Mutating a helical minibinder against a twin-arginine signal protein

The target was a bacterial protein, or possibly one domain of it, annotated as a twin-arginine translocation pathway signal. The binder was a helical miniprotein of 94 residues.

Target sequence: MHHLFSERNSVSRRSFLKAGLFAGAALALPVPAFALPGGKTAAPRVISLFNVHTGERLNNAVFWENGRYLDDALREIDHLLRDYRTDEVLPIDPGLLDILNVICRKESGEGAIQVISGYRSPATNAELARRSDGVARHSLHMEGKAIDIRLPGCDLAQLRRTAVSLGRGGVGYYPDSGFVHVDTGRVRVW

Starting binder sequence: DVIEIIIEIVEWLEEVFENIDEEISEETIERLEEILEKIEEFPPEIAFELLNFILDGLSEAIDEADDPEEKENLTEYVQIVARIYLEVEDKAQQ

Predicted starting complex, target first:
Amino acid sequence: MHHLFSERNSVSRRSFLKAGLFAGAALALPVPAFALPGGKTAAPRVISLFNVHTGERLNNAVFWENGRYLDDALREIDHLLRDYRTDEVLPIDPGLLDILNVICRKESGEGAIQVISGYRSPATNAELARRSDGVARHSLHMEGKAIDIRLPGCDLAQLRRTAVSLGRGGVGYYPDSGFVHVDTGRVRVW
Amino acid sequence: DVIEIIIEIVEWLEEVFENIDEEISEETIERLEEILEKIEEFPPEIAFELLNFILDGLSEAIDEADDPEEKENLTEYVQIVARIYLEVEDKAQQ
Repeated sequence: MHHLFSERNSVSRRSFLKAGLFAGAALALPVPAFALPGGKTAAPRVISLFNVHTGERLNNAVFWENGRYLDDALREIDHLLRDYRTDEVLPIDPGLLDILNVICRKESGEGAIQVISGYRSPATNAELARRSDGVARHSLHMEGKAIDIRLPGCDLAQLRRTAVSLGRGGVGYYPDSGFVHVDTGRVRVW
Repeated sequence: DVIEIIIEIVEWLEEVFENIDEEISEETIERLEEILEKIEEFPPEIAFELLNFILDGLSEAIDEADDPEEKENLTEYVQIVARIYLEVEDKAQQ
């Protein structure tokens, strides 16, 4: 029996002090600004979504404010991002919304994010996998952790570059289908 | 020569895993940048595979990290690699 724990390195807290000194040397990518003392000055996080299949829309929905996600907004977003084929709803990973919020703030796009696909029920995903070899990469759609989008007024290749630059999950490029895949899984680019 | 660069990547990743609880060192960044410069000399198809290999290892390190500060440190490496990925794409489109 090999050691059951292929464990990571032992606990060390020294990197805490050094990270404070080293953060200024990071790439010119946006680094989240540290919250001011007290944590009250962070702007509310907003999102605008348009589901291209249902025609449903949320405009300037505040989903995070004062250090917490807002349950009512999350439920409305979960409904908009539901599996439009089955009407099944799954909670969407709030981290996915945070990624979309940052992308929109960095891009000069116009209007709502156009949602091509949000949650996929197991039935929907299985059906799509039978028709395409590429659908295996959409398994995070089954967990509410992935979304396929485009942003009107923003070049699709630029949208992809911005998503990739965040380093917060997987990003897939589907120019023939007209969307970028974004997820909160392992960092991968395709 | 692809085998030699893969060995360098594995050795670099092993160092990252061994020092996951330590601050980002200038030497570790410099070694990464040297590896990335070599990767840029390969045809784009090979360069993308090597870059995704590094990203895959860093993602595993992020999964194994114990606290948010360690994860953010590792994310800085990811962002360096991602920038090079985008630069290789730009060259491949010319």

The starting site combined arginines with nonpolar side chains and accessible backbone. Binder helix 3 lay against target R186, V187 and V189, while helix 4 ran along the target helix bearing R160, R161, V164 and L166 and reached the loop at G167 and R168. All structures and effects on binding were computed, and none was measured in the laboratory.

1. The first variant carried D63→E in binder helix 3, where the aspartate formed a salt bridge with target R186. Predicted affinity increased, and the mutation was kept. The glutamate retained the bridge and also packed against R186, probably helped by its extra methylene. The binder shifted, bringing its T75 against target R168.

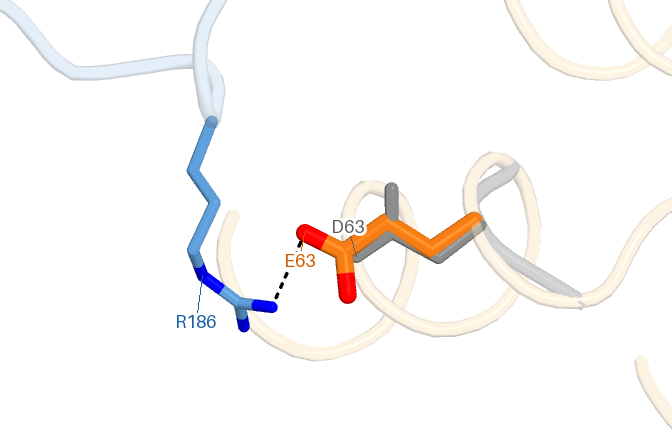
D63→E beside target R186, with the old side chain in gray, the new one in orange and the target in blue. Throughout, dashed lines are the polar contacts of just the one model drawn; only those that persist from model to model count as bonds in the text.

2. E60→F replaced another helix 3 residue that paired with target R186. This was a far poorer predicted binder than the best design so far and was discarded. No reliable binding arrangement emerged, plausibly because a bulky, uncharged ring could not stand in for a carboxylate beside the arginine.

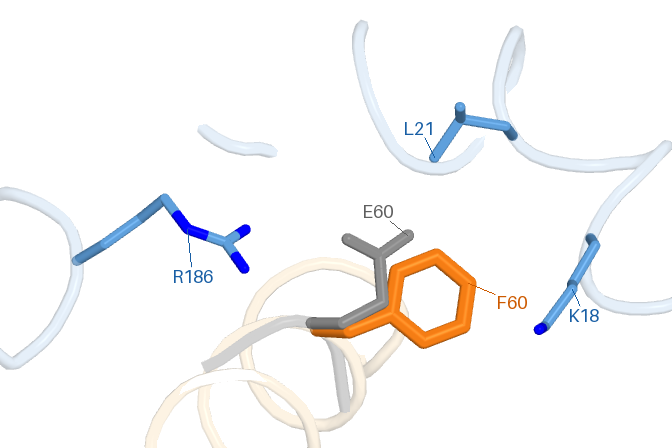
E60→F with target K18, L21 and R186.

3. F48→K changed a helix 3 residue that had no consistent contact with the target. It was predicted to be helpful and was carried forward. The lysine made no lasting contact either, but the binder moved and its N52 recovered a hydrogen bond to the backbone of target V189, seen in the starting design. The benefit was presumably indirect.

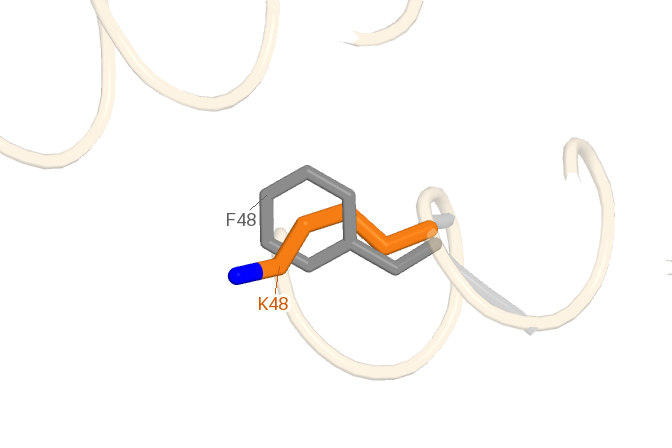
F48→K, with no target residue near enough to draw.

4. In helix 4, Q79→H replaced a glutamine that lay against target L166 and hydrogen-bonded to its backbone. Predicted affinity decreased sharply, so Q79 stayed. The variant could not be placed with confidence; the shorter, stiffer histidine may have been unable to reach the same backbone group.

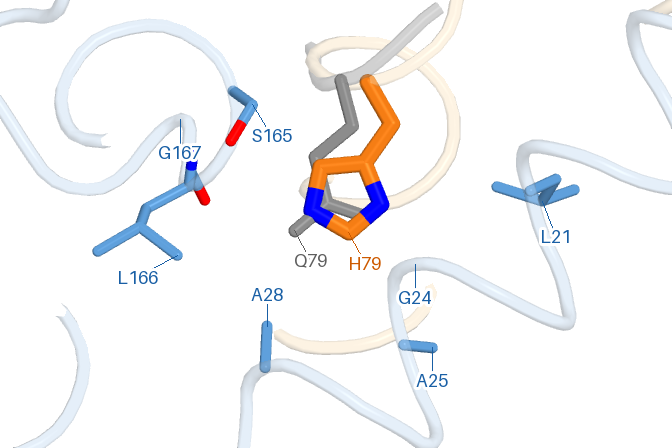
Q79→H among target L21, G24, S165, L166 and G167.

5. L55→Y exchanged the helix 3 leucine that rested on target V187. The mutation was predicted to be very harmful and was dropped. The modelled complex was uncertain, but a large phenol ring probably did not fit the space that leucine had filled.

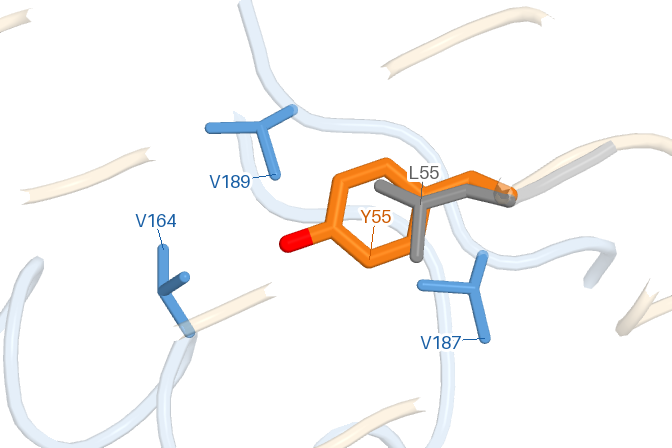
L55→Y with target V164, V187 and V189.

6. L55→V put a smaller side chain at the same contact with target V187. The result was a much poorer predicted binder with no dependable pose, and leucine was retained. Valine is shorter and branches at the β-carbon, so it may have fallen short of V187 while also suiting the helix less well.

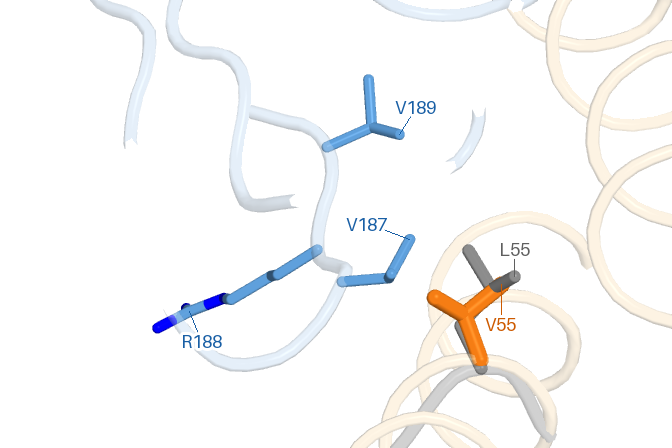
L55→V with target V187, R188 and V189.

7. T75→D altered a helix 4 threonine that only grazed target L166, G167 and R168. A large decrease in predicted affinity ruled it out. There was no trustworthy pose to inspect. Although an acid might be expected to pair with R168, the cost of stripping water from a short carboxylate near the loop backbone may have outweighed that attraction.

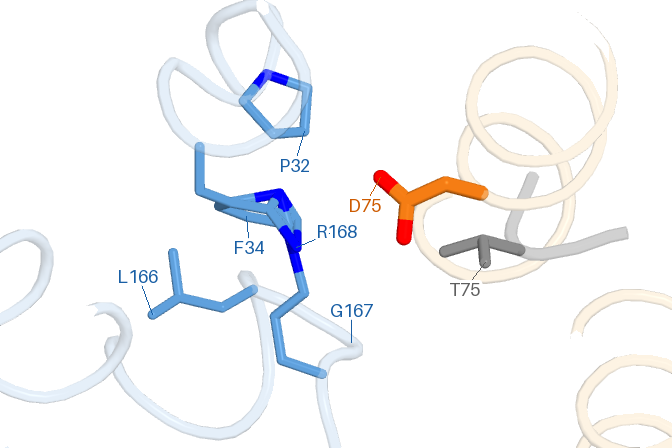
T75→D with target P32, F34, L166, G167 and R168.

8. E87→L replaced a helix 4 glutamate that lacked a regular partner on the target. It was predicted to be harmful and was not kept. The binder shifted, but the leucine found no partner either, so the contacts did not explain the loss.

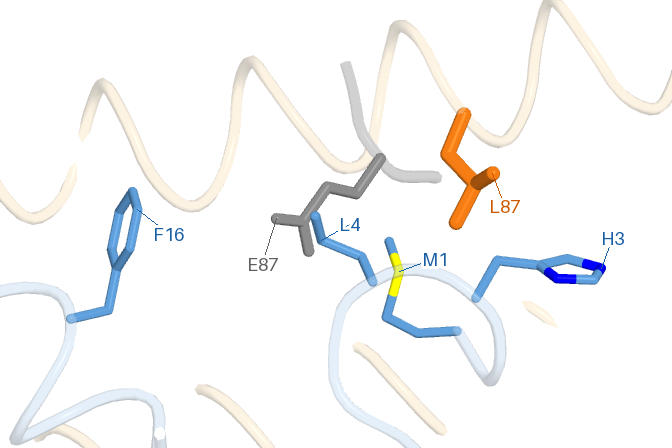
E87→L with target M1, H3, L4 and F16.

9. V78→I enlarged the helix 4 residue that sat against target G167 and V187. This gave a better predicted binder, which became the best design so far. Isoleucine touched the same residues and probably filled the space beside the glycine more fully. As the pose adjusted, binder E60 packed against target R186, while binder E72 lost its salt bridge to target R168.

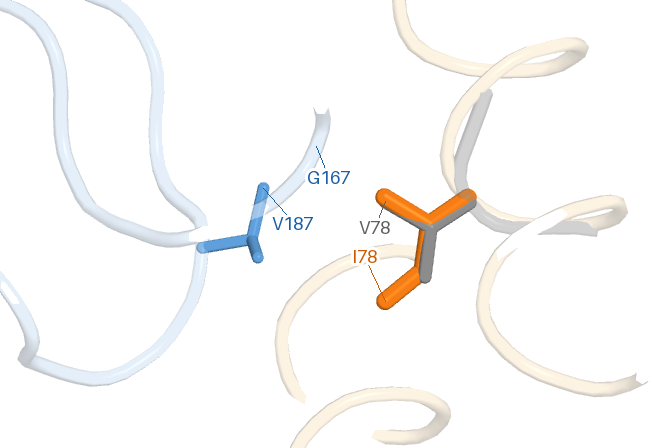
V78→I beside target G167 and V187.

10. N52→Y + N73→Q changed helices 3 and 4 together. N52 had touched target R188 and hydrogen-bonded to the V189 backbone, whereas N73 had no stable contact. Predicted affinity decreased, and neither mutation was kept. In a different pose, the tyrosine lay on R188 and V189 without the hydrogen bond, and Q73 remained free. The lost bond was a likely cause, though the mutations were not tested separately.

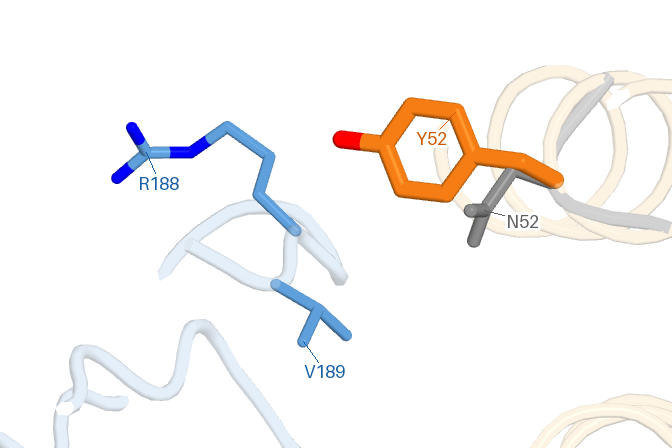
N52→Y beside target R188 and V189.

11. L55→I swapped the leucine on target V187 for its isomer. Predicted affinity fell steeply, and the variant, which had no well-defined pose, was rejected. Since size and hydrophobicity were nearly unchanged, this result and those for tyrosine and valine suggested that the position depended on the shape of leucine.

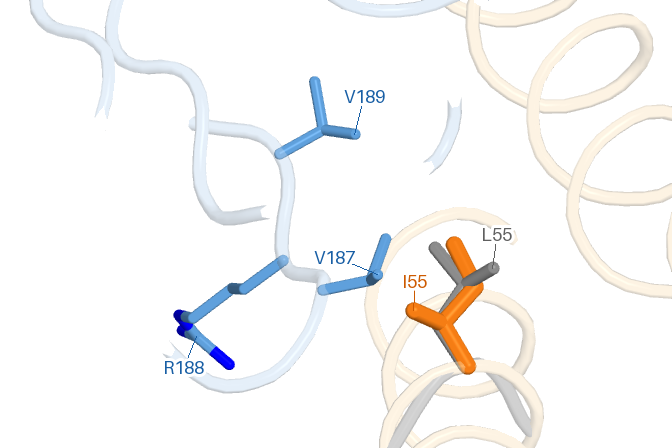
L55→I with target V187, R188 and V189.

12. T75→R replaced a threonine that by now both packed against target R168 and hydrogen-bonded to it. Predicted affinity was essentially unchanged, and the mutation was not adopted. The new arginine still lay against R168 but lost the hydrogen bond and brought like charges together. Packing by the longer chain may have offset those costs.

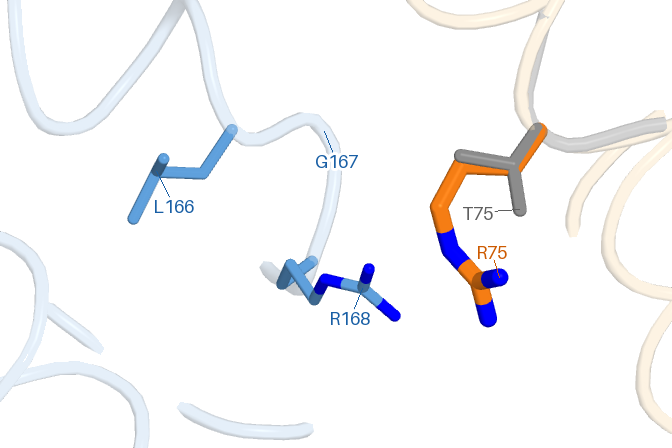
T75→R with target L166, G167 and R168.

13. E69→F put an aromatic ring at a helix 4 position with no persistent target contact. It was predicted to be harmless but no improvement, so E69 stayed. The ring met target L29, and in the shifted pose binder E30 formed a salt bridge with target R14, while binder E33 touched target R13 and hydrogen-bonded to the R14 backbone. Added contacts alone evidently did not ensure a predicted gain.

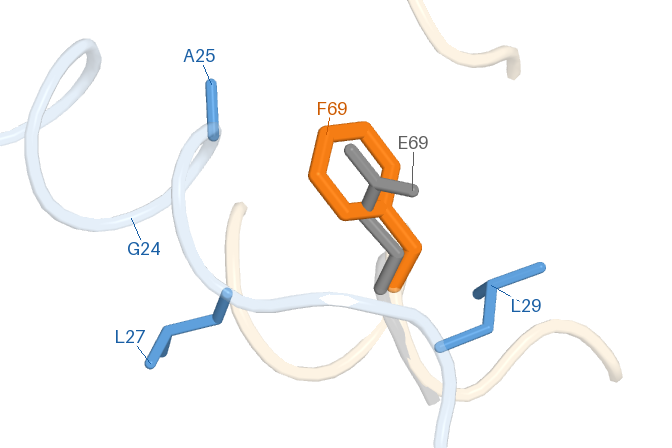
E69→F with target G24, A25, L27 and L29.

14. E70→Q + T75→R combined two changes in helix 4, where E70 had no regular contact and T75 was packed against and hydrogen-bonded to target R168. Predicted affinity increased, and both were kept. R75 lay against R168 despite their like charges and now hydrogen-bonded to the backbone of target G167, while binder E60 gained a salt bridge to target R186. Q70 had no steady partner. Because T75→R alone had been neutral, E70→Q probably contributed indirectly, on its own or together with the arginine.

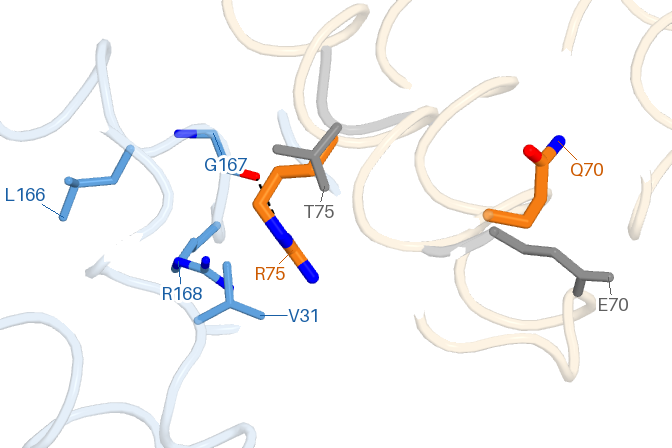
E70→Q + T75→R with target V31, L166, G167 and R168.

15. L55→Y was tried in this new background, with the leucine still resting on target V187. It gave a far poorer predicted binder and was set aside. Tyrosine contacted target V187 and V189, and binder E72 paired with target R168, but binder R75 lost its bond to target G167 and binder Q79 its packing against target L166. The ring appeared to fit only by displacing helix 4.

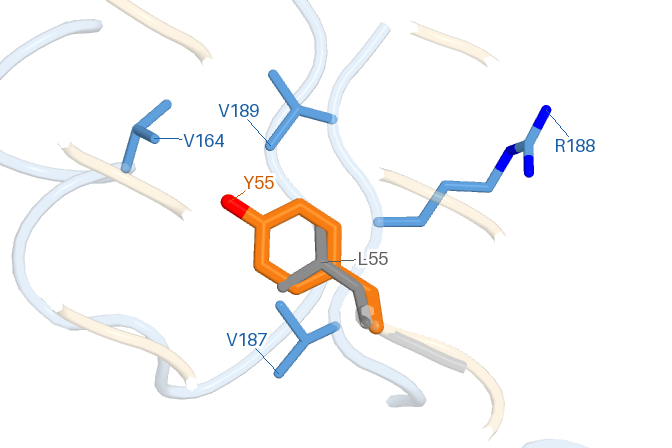
L55→Y with target V164, V187, R188 and V189.

16. E33→H + E87→K removed two acids. E33, in helix 2, had leaned on target R14 and L17, while E87 had no lasting contact. The pair was predicted to be very harmful and was discarded. The binder took a different pose in which neither new residue engaged the target consistently. A more positive binder may have suited this arginine-rich surface poorly, but neither mutation could be singled out.

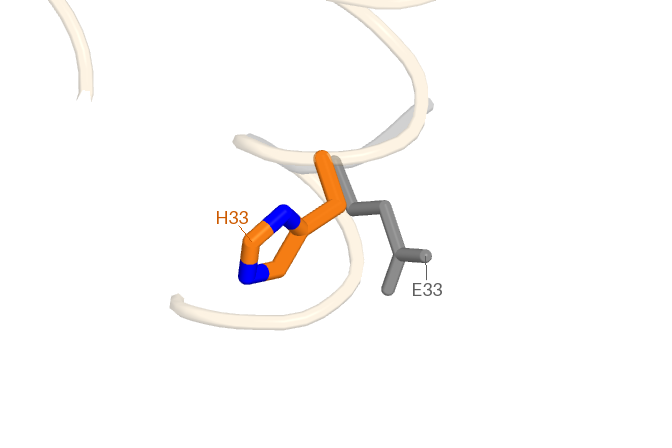
E33→H, with no target residue near enough to draw.

17. E26→A trimmed a helix 2 glutamate that formed a salt bridge with target K18. Predicted affinity held about level, and the best design so far stood. Alanine made no regular contact, which suggested that the bridge contributed little, as is common for ion pairs exposed to water.

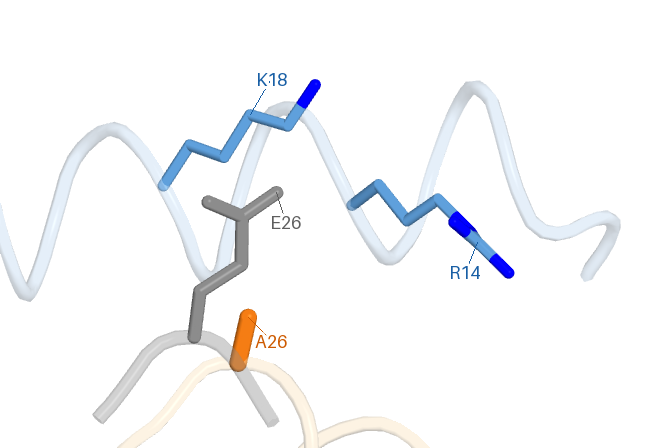
E26→A with target R14 and K18.

18. E89→L replaced the helix 4 glutamate that paired with target R160. Predicted affinity decreased greatly, and E89 was retained. No convincing pose was found. Leucine cannot form a salt bridge, and this one may have anchored the end of the helix.

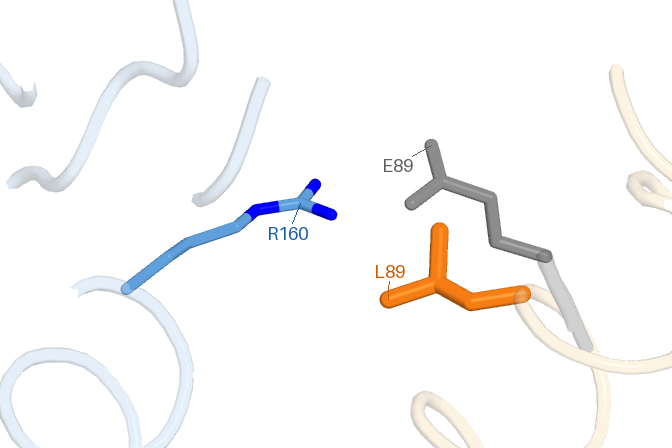
E89→L beside target R160.

The best design overall was variant 14, carrying F48→K + D63→E + E70→Q + T75→R + V78→I. It was a far better predicted binder than the starting design, and its interface was modelled with confidence.

Final binder sequence: DVIEIIIEIVEWLEEVFENIDEEISEETIERLEEILEKIEEFPPEIAKELLNFILDGLSEAIEEADDPEQKENLREYIQIVARIYLEVEDKAQQ

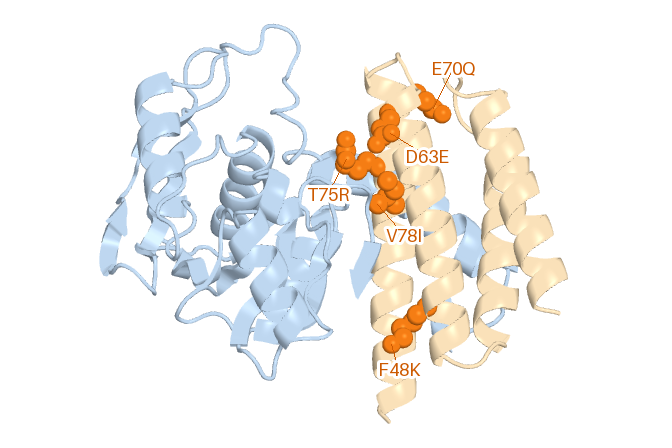
The final complex, with the target in pale blue, the binder in pale orange and the side chains that differ from the start as orange spheres.

Against this target, the predictions favored a closely fitted nonpolar center, with binder L55 on target V187 and isoleucine at binder position 78 against target G167 and V187. Around it, binder N52, S59, R75, Q79 and Y85 hydrogen-bonded to the target backbone. Acids met the target's arginines: binder D56, E60 and E63 at R186, with glutamate preferred to aspartate at 63, and binder E89 at R160. Helix 2 glutamates also reached target R13, R14 and K18, although the K18 bridge seemed dispensable. Away from direct contact, the favored binder had K48 and, alongside R75, Q70.

The predictions argued against larger or β-branched side chains at binder position 55, histidine at 79, aspartate at 75, and hydrophobic replacements for E60, E87 or E89. Less directly, since the evidence came from paired mutations, they also favored leaving binder N52 and E33 in place.